# Refining a minibinder against dynein light chain roadblock

The target is dynein light chain roadblock from Percomorphaceae.

Target sequence: MAGTEHAEVEETLKRIEVHKGVIGTIVVNAEGIPIRTTLDFSTAVQYAGLLRTLTIMARSTVRDIDPQNDLTCLRIRSKKHEILVAPENDFLLIVIQNPCE

Starting binder: DEEEEELSEEERELFERFSEFLQALAKAKGLEDLEISYDEEGNTYILTFDDKTYRFKSLLALAAFLILYLLGAADEEGVFEVEVYTERRPDQ

Backbone model:
């Protein structure tokens, strides 16, 4: 699990990074620290902090409505950007991309 | 009493902590007049800064918009979609 987790994250990042329209990727650990990113580290820290807070809030909201539900992904989409946040175990995978038209 | 409806203590505590955090973060990024409030009549959350006012049906939508804005990813119109994906835990 732990070894698979590291290799799986690396493989997933490689697949995402080759897609057209991906602006950046960030992997955030349980403490809220970016451990791997294609973005400048200062930028990655800002994204990680903000999106982790949003994810915590989203999870709390989901469980308040129905404690049997668990958050698997947030998709935030505007006309100019799309952000995907996926909690995986104790990590967050964050992808920022163009909405492609 | 009819002046307020806090459906969940967890939501209320999160609202207050989140509002404080977002206000401090926005101020650090130059949004000096950011206010977050709740309109009981419309059951909507209100985000106000720099003579702009945005209304949201949930605190999550408000937070998502502000985070998009602070990241430079939001439109001035404030139009966006938030989709929440969930999975049911087994055994109920």
């Amino acid at each position: 699990m732990a070894g698979t987790e590291h290799a799986e994250v690396e493989e997933t990042l490689k697949r995402i990074e080759v897609h057209k329209g991906v602006i950046g990727t960030i992997v955030v650990n349980a403490e809220g620290i970016p451990i791997r990113t294609t973005l400048d580290f200062s930028t990655a820290v800002q994204y990680a902090g903000l999106l982790r807070t949003l994810t915590i809030m989203a999870r709390s909201t989901v469980r308040d409505i129905d404690p049997q539900n668990d958050l698997t992904c947030l998709r935030i989409r505007s006309k100019k950007h799309e952000i995907l946040v996926a909690p995986e175990n104790d990590f967050l995978l964050i992808v920022i991309q163009n909405p492609c038209e | 009493d009819e002046e307020e409806e806090e459906l969940s203590e967890e939501e209320r505590e999160l609202f207050e902590r989140f509002s404080e955090f977002l206000q401090a973060l926005a101020k650090a990024k130059g949004l000096e007049d950011l206010e977050i409030s709740y309109d009981e009549e419309g059951n909507t959350y209100i985000l106000t800064f720099d003579d702009k006012t945005y209304r949201f049906k949930s605190l999550l939508a408000l937070a998502a918009f502000l985070i998009l804005y602070l990241l430079g990813a939001a439109d001035e119109e404030g139009v966006f979609e938030v989709e929440v994906y969930t999975e049911r835990r087994p055994d109920q």

All structures and binding outcomes here are computational predictions, not measurements.

## 1. Ser8→Thr + Tyr85→Phe

Ser8→Thr + Tyr85→Phe leaves predicted affinity about level, so the starting design remains the incumbent. Binder loop position 8 has no lasting target contact with either residue. On the binder's fourth strand, Phe85 keeps tyrosine's backbone hydrogen bonds to target Thr72 and Cys73, still rests against Cys73, and adds contact with Arg75. The tyrosine hydroxyl appears dispensable, as expected where strands pair through their backbones.

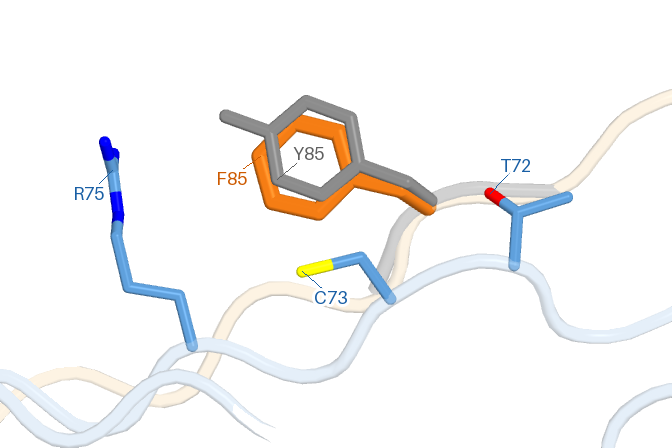
Tyr85→Phe, with the old side chain in gray, the new one in orange, and target Thr72, Cys73 and Arg75 in blue. Throughout, dashed lines are the polar contacts of just the one model drawn; a bond that most other predictions lack is treated as absent in the text.

## 2. Leu14→Arg

Leu14→Arg is computed to be favorable, and this candidate becomes the incumbent. In the binder's first helix, leucine only grazes target Ser60, whereas arginine forms a salt bridge with target Asp64. The likely benefit is that a long, positive side chain reaches an acidic partner that leucine cannot use.

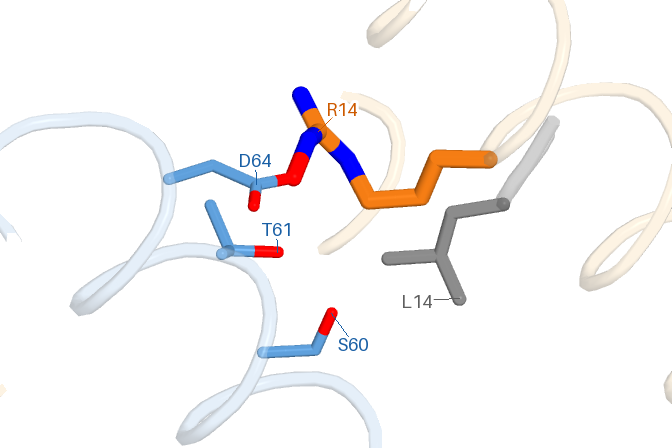
Leu14→Arg near target Ser60, Thr61 and Asp64, with the old binder superimposed on the new pose.

## 3. Asp91→Ser

With Asp91→Ser, predicted affinity is essentially unchanged, and the incumbent stays. Neither residue engages the target consistently from the binder's C-terminal tail, so the negative charge here seems to matter little.

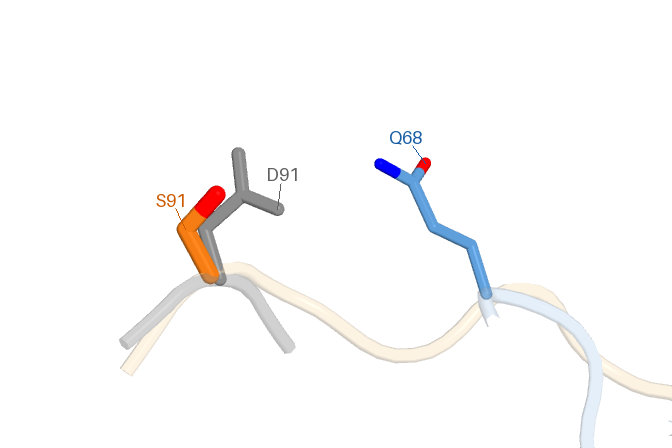
Asp91→Ser, shown with target Gln68.

## 4. Ala64→Arg

Predicted affinity falls sharply with Ala64→Arg, and the candidate is dropped. Ala64, in the binder's second helix, sits against target Leu54. The arginine variant cannot be placed reliably on the target, so its contacts are unknown. Probably a hydrophobic spot that fits a methyl group cannot accommodate a long, charged side chain.

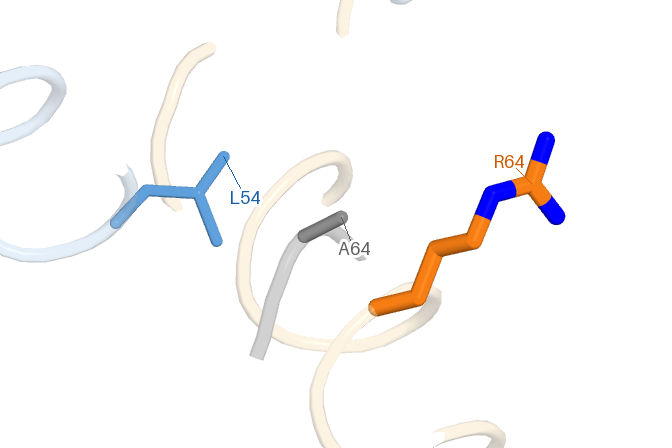
Ala64→Arg beside target Leu54, with the variant superimposed on the earlier design's pose.

## 5. Ala73→Leu + Glu87→Ser

Predicted affinity rises with Ala73→Leu + Glu87→Ser, and both join Arg14 in the incumbent. In the loop after the binder's second helix, Ala73 makes a backbone hydrogen bond to target Ser78; Leu73 instead nestles against the rings of target Tyr47 and His81. On the binder's fourth strand, Ser87 keeps the backbone pairing with target Asp70 but gives up glutamate's contact with Thr72. Better nonpolar packing by leucine is a plausible cause, though the two substitutions are not tested separately.

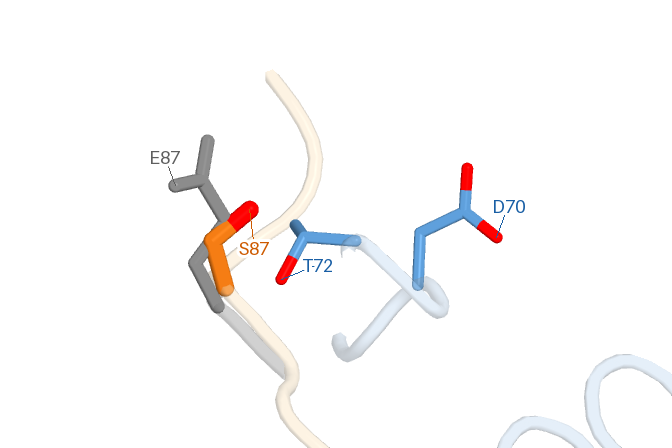
Glu87→Ser alongside target Asp70 and Thr72.

## 6. Arg17→Leu

Arg17→Leu is computed to be unfavorable and is not kept. Arg17, in the binder's first helix, only brushes target Ser60 and Asp64. Leucine has no persistent contact, and binder Arg14 also loses its packing against target Thr61. Arg17 may help by adding positive charge near Asp64 or by supporting its neighbor's position.

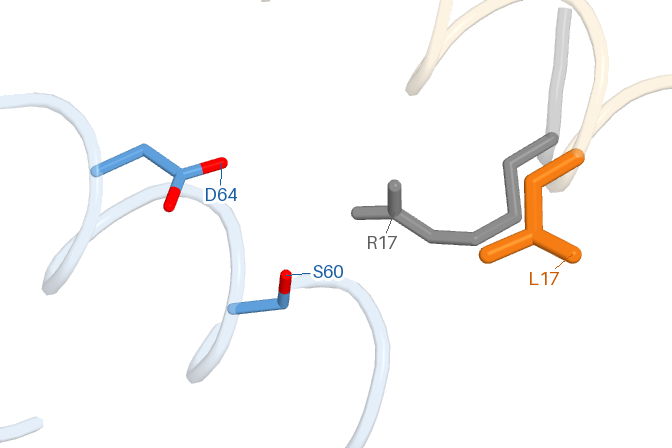
Arg17→Leu, shown with target Ser60 and Asp64.

## 7. Leu60→His

Leu60→His makes predicted affinity fall steeply, so the incumbent stands. From the binder's second helix, leucine lies against target Met57 and Ala58. Histidine keeps Ala58 but trades Met57 for Thr61. A flat, polar ring is probably a poor replacement for an aliphatic side chain on this hydrophobic surface.

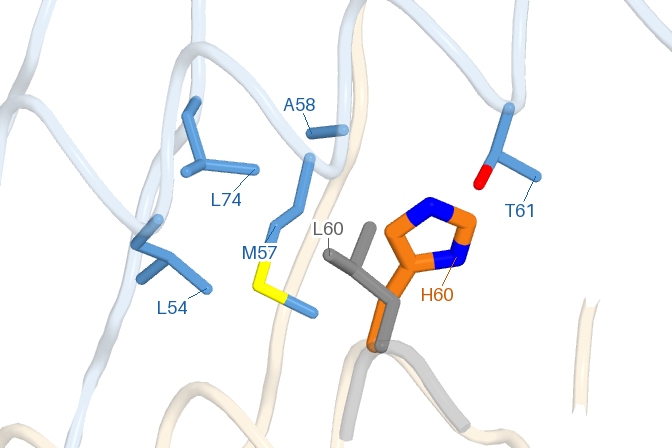
Leu60→His among target Leu54, Met57, Ala58, Thr61 and Leu74.

## 8. Leu22→Phe + Val79→Tyr

The pair Leu22→Phe + Val79→Tyr is computed to be unfavorable, and neither is retained. Position 22 in the binder's first helix touches target Met57 before and after, while binder loop position 79 stays in marginal contact with target Ser78 and Lys79.

The differences appear elsewhere. Binder Glu77 loses its salt bridge to target Lys79, and binder Arg14 loses contact with target Thr61. New hydrogen bonds link the binder's Leu73 backbone to target Ser78 and its Tyr85 to target Arg75. The added bulk may disturb neighbors, but the contacts do not identify which substitution is responsible.

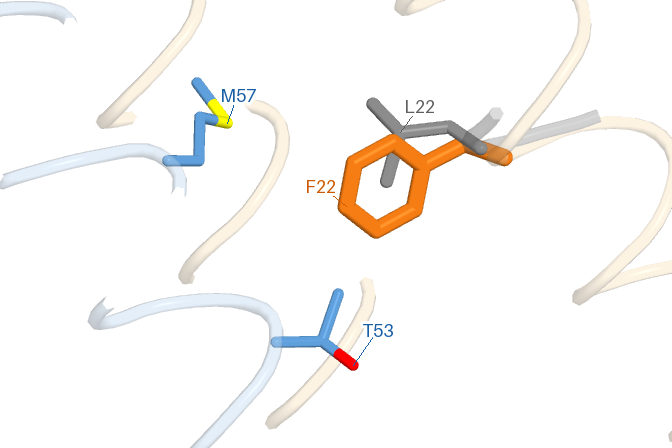
Leu22→Phe near target Thr53 and Met57.

## 9. Leu73→Asn

Predicted affinity falls with Leu73→Asn, so leucine stays in this binder loop. Asparagine replaces the packing against target Tyr47 and His81 with hydrogen bonds to both, and its backbone bonds to target Ser78. Binder Gly72 and Tyr85 gain hydrogen bonds to target Lys80 and Arg75, respectively. Meanwhile, binder Leu71 loses target Leu51, and binder Arg14 shifts its packing from target Thr61 to Asp64.

Extra hydrogen bonds need not help, because polar groups must give up water to form them. This site appears to prefer nonpolar contact.

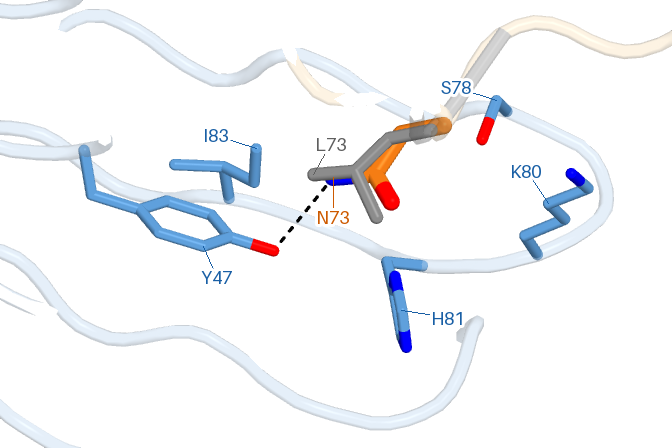
Leu73→Asn with target Tyr47, Ser78, Lys80, His81 and Ile83.

## 10. Tyr85→Leu + Arg89→Lys

Tyr85→Leu + Arg89→Lys is computed to be about neutral, leaving the incumbent in place. On the binder strand, Leu85 preserves the backbone bonds to target Thr72 and Cys73 but no longer reaches Arg75. In the binder's tail, Lys89 keeps only the backbone pairing with target Gln68, losing a hydrogen bond to Pro67 and packing along Gln68, Asn69 and Asp70.

However, a close approach to the like-charged target Arg63 also disappears, and binder Arg88 gains a salt bridge with target Asp66. These changes may offset one another.

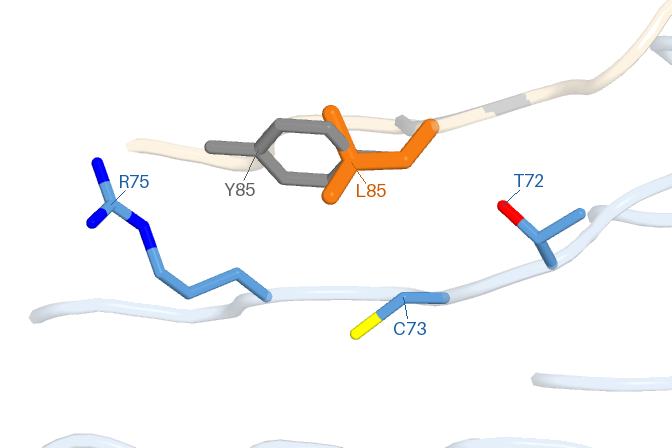
Tyr85→Leu alongside target Thr72, Cys73 and Arg75.

## 11. Leu60→Glu

Leu60→Glu is computed to be strongly unfavorable and is discarded. Glutamate on the binder's second helix abandons target Met57 and Ala58, instead touching and hydrogen-bonding to Thr61. Binder Arg88 also gains contact with target Gln68. As with histidine, a polar residue loses Met57, which suggests that position 60 needs hydrophobic character. Partly burying a charge would add to the cost.

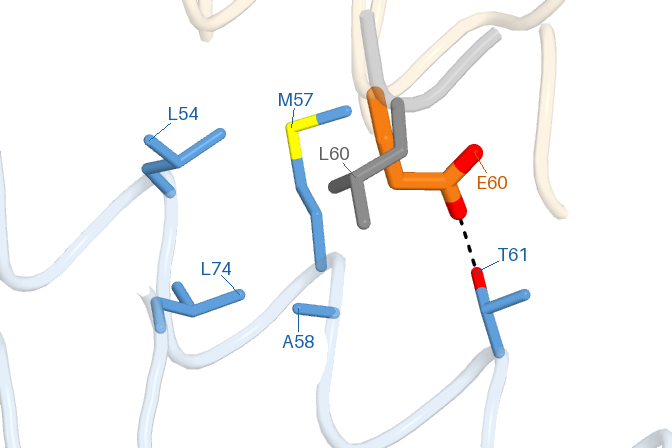
Leu60→Glu among target Leu54, Met57, Ala58, Thr61 and Leu74.

## 12. Leu25→Arg + Leu68→Gly

With Leu25→Arg + Leu68→Gly, predicted affinity falls a long way, and the incumbent holds. In the binder's first helix, Arg25 maintains leucine's contact with target Leu50 and adds a hydrogen bond to Thr53. In its second, Gly68 has no side chain to meet target Ile76 as leucine does.

Binder Arg14, Leu71 and Leu73 lose target Thr61, Gln46 and Tyr47, respectively, although binder Leu59 gains target Met57 and the Leu73 backbone bonds to target Ser78. Glycine could leave a cavity and loosen the helix, while arginine brings charge to a nonpolar patch. Either or both could explain the loss.

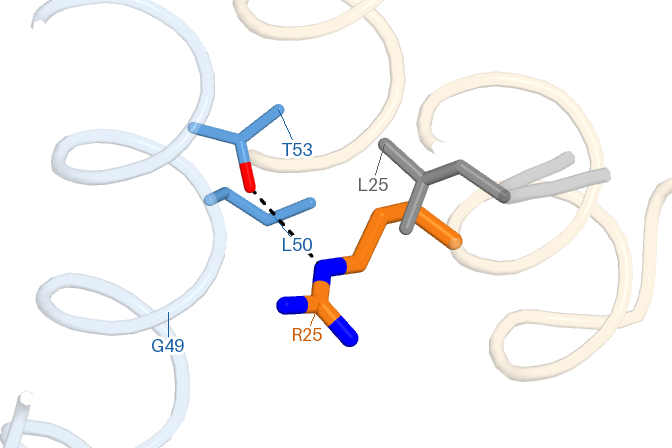
Leu25→Arg near target Gly49, Leu50 and Thr53.

## 13. Lys29→Ile + Ile67→Trp

Lys29→Ile + Ile67→Trp is computed to be highly unfavorable, and neither goes forward. Position 29 in the binder's first helix loses its faint contact with target Leu50. In the second helix, Ile67 spans target Leu50 and Leu54, whereas tryptophan meets Leu54 and Met57.

The whole binder also moves. Its Arg14 loses target Thr61 and the Asp64 salt bridge, its Phe18 slides from target Met57 to Thr61, and its Leu60 picks up target Thr61 and Val62. An oversized tryptophan may force this shift, though its effect is not isolated.

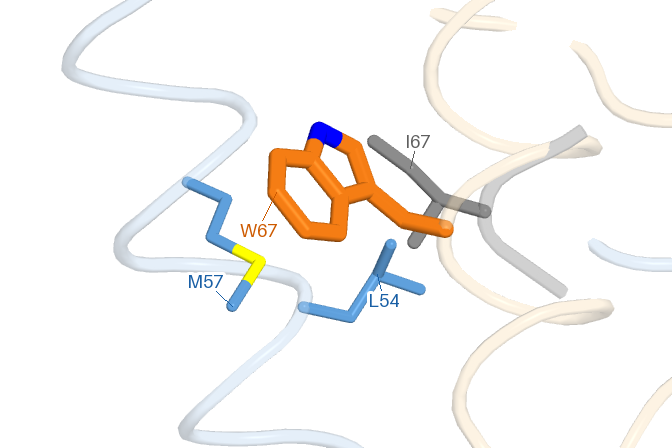
Ile67→Trp against target Leu54 and Met57, with the old binder superimposed on the new pose.

## 14. Phe18→Leu

Predicted affinity falls with Phe18→Leu, so phenylalanine remains. Both residues reach target Met57 from the binder's first helix, but with leucine, binder Arg14 no longer leans on target Thr61. Aromatic rings often pair well with methionine, and the smaller leucine may cover it less effectively.

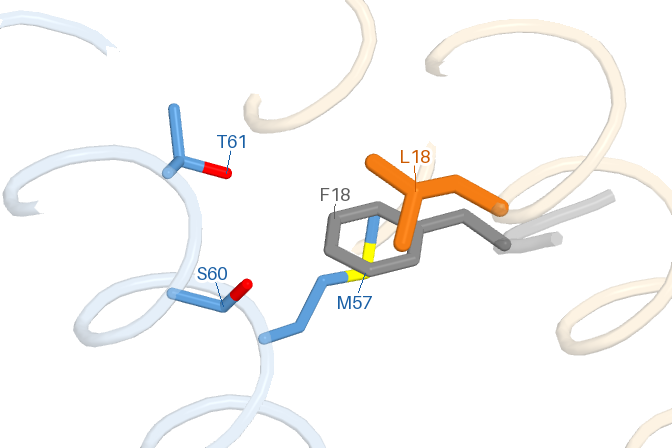
Phe18→Leu near target Met57, Ser60 and Thr61.

## 15. Ala64→Met + Ser87→Arg

Ala64→Met + Ser87→Arg brings a large fall in predicted affinity and is set aside. In the binder's second helix, methionine extends beyond alanine's partner, target Leu54, to Leu74 and Ile76. On the binder strand, Arg87 keeps the backbone bond to target Asp70 and adds contact with Thr72. Binder Arg14 loses target Thr61.

More contact can mean crowding. Together with Ala64→Arg, this suggests that position 64 has little spare room, although Arg87 may also contribute.

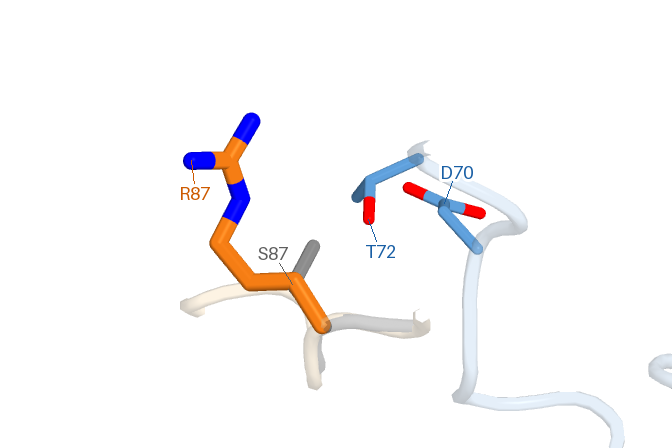
Ser87→Arg alongside target Asp70 and Thr72.

## 16. Glu10→Arg + Val82→Leu

Predicted affinity rises with Glu10→Arg + Val82→Leu, making this candidate the incumbent. In the binder's first helix, Glu10 skims the similarly negative target Asp64, while arginine settles against it without a definite salt bridge. On the binder's fourth strand, Leu82 adds a light touch on target Leu74 to valine's equally light contacts with Arg75 and Ile76. Better charge matching and slightly fuller packing are both plausible, and their effects cannot be separated.

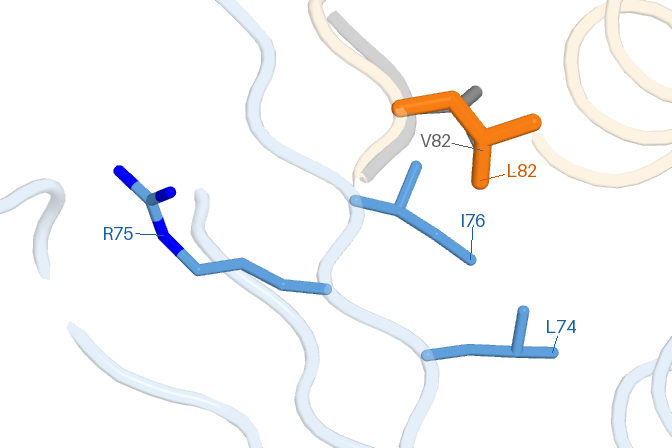
Val82→Leu alongside target Leu74, Arg75 and Ile76.

## 17. Arg12→Lys

Predicted affinity holds about steady with Arg12→Lys, which is not adopted. This position in the binder's first helix has no regular target partner in either form. Binder Arg14 gains some packing against target Asp64, without evident benefit.

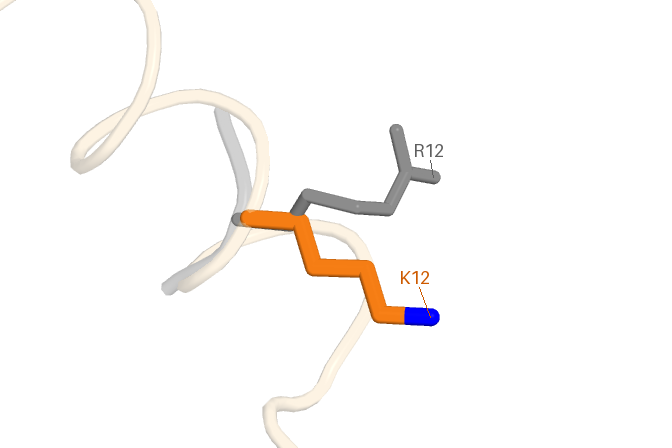
Arg12→Lys, with no target residue close enough to be drawn.

## The final design and what the target favors

The best design is candidate 16, carrying Glu10→Arg + Leu14→Arg + Ala73→Leu + Val82→Leu + Glu87→Ser. Its predicted affinity is far above that of the start, and its interface is modelled with confidence.

Final binder: DEEEEELSERERERFERFSEFLQALAKAKGLEDLEISYDEEGNTYILTFDDKTYRFKSLLALAAFLILYLLGLADEEGVFELEVYTSRRPDQ

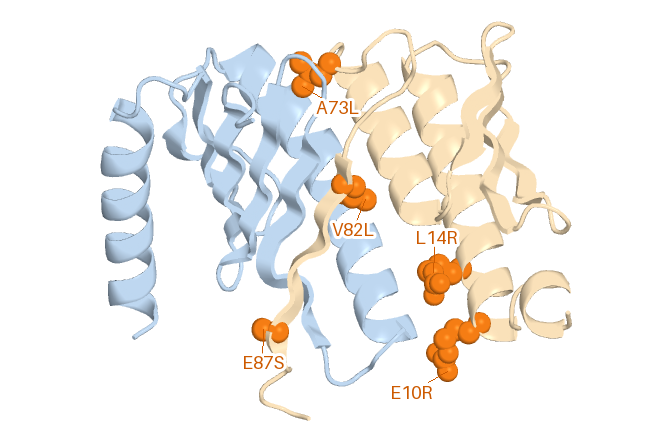
The final complex, with the target in pale blue, the binder in pale orange, and side chains that differ from the start as orange spheres.

The predictions favor a closely fitted hydrophobic face. Binder Phe18, Phe21, Leu22 and Leu60 gather around target Met57. Binder Leu25, Ala64, Ile67, Leu70 and Leu71 cover target Leu50 and Leu54, and binder Leu68 meets target Ile76. On the binder, the preferred residues are an aromatic at 18, a nonpolar one at 60, a small one at 64, and probably medium aliphatics at 25, 67 and 68.

Around this core, they favor positive charge near target Asp64, most clearly binder Arg14, with support for Arg17 and possibly Arg10. They also favor nonpolar binder Leu73 against target Tyr47 and His81. Binder positions 81, 83, 85 and 87 pair through their backbones with the target strand running from Asp70 to Arg77. That pairing is worth preserving, though position 85 appears to accept phenylalanine or leucine.

The predictions argue against polar residues at binder positions 60 and 73, even when they add hydrogen bonds, and against bulk at 64. Tryptophan at 67, glycine at 68 and arginine at 25 are also suspect, although each appears only alongside another substitution.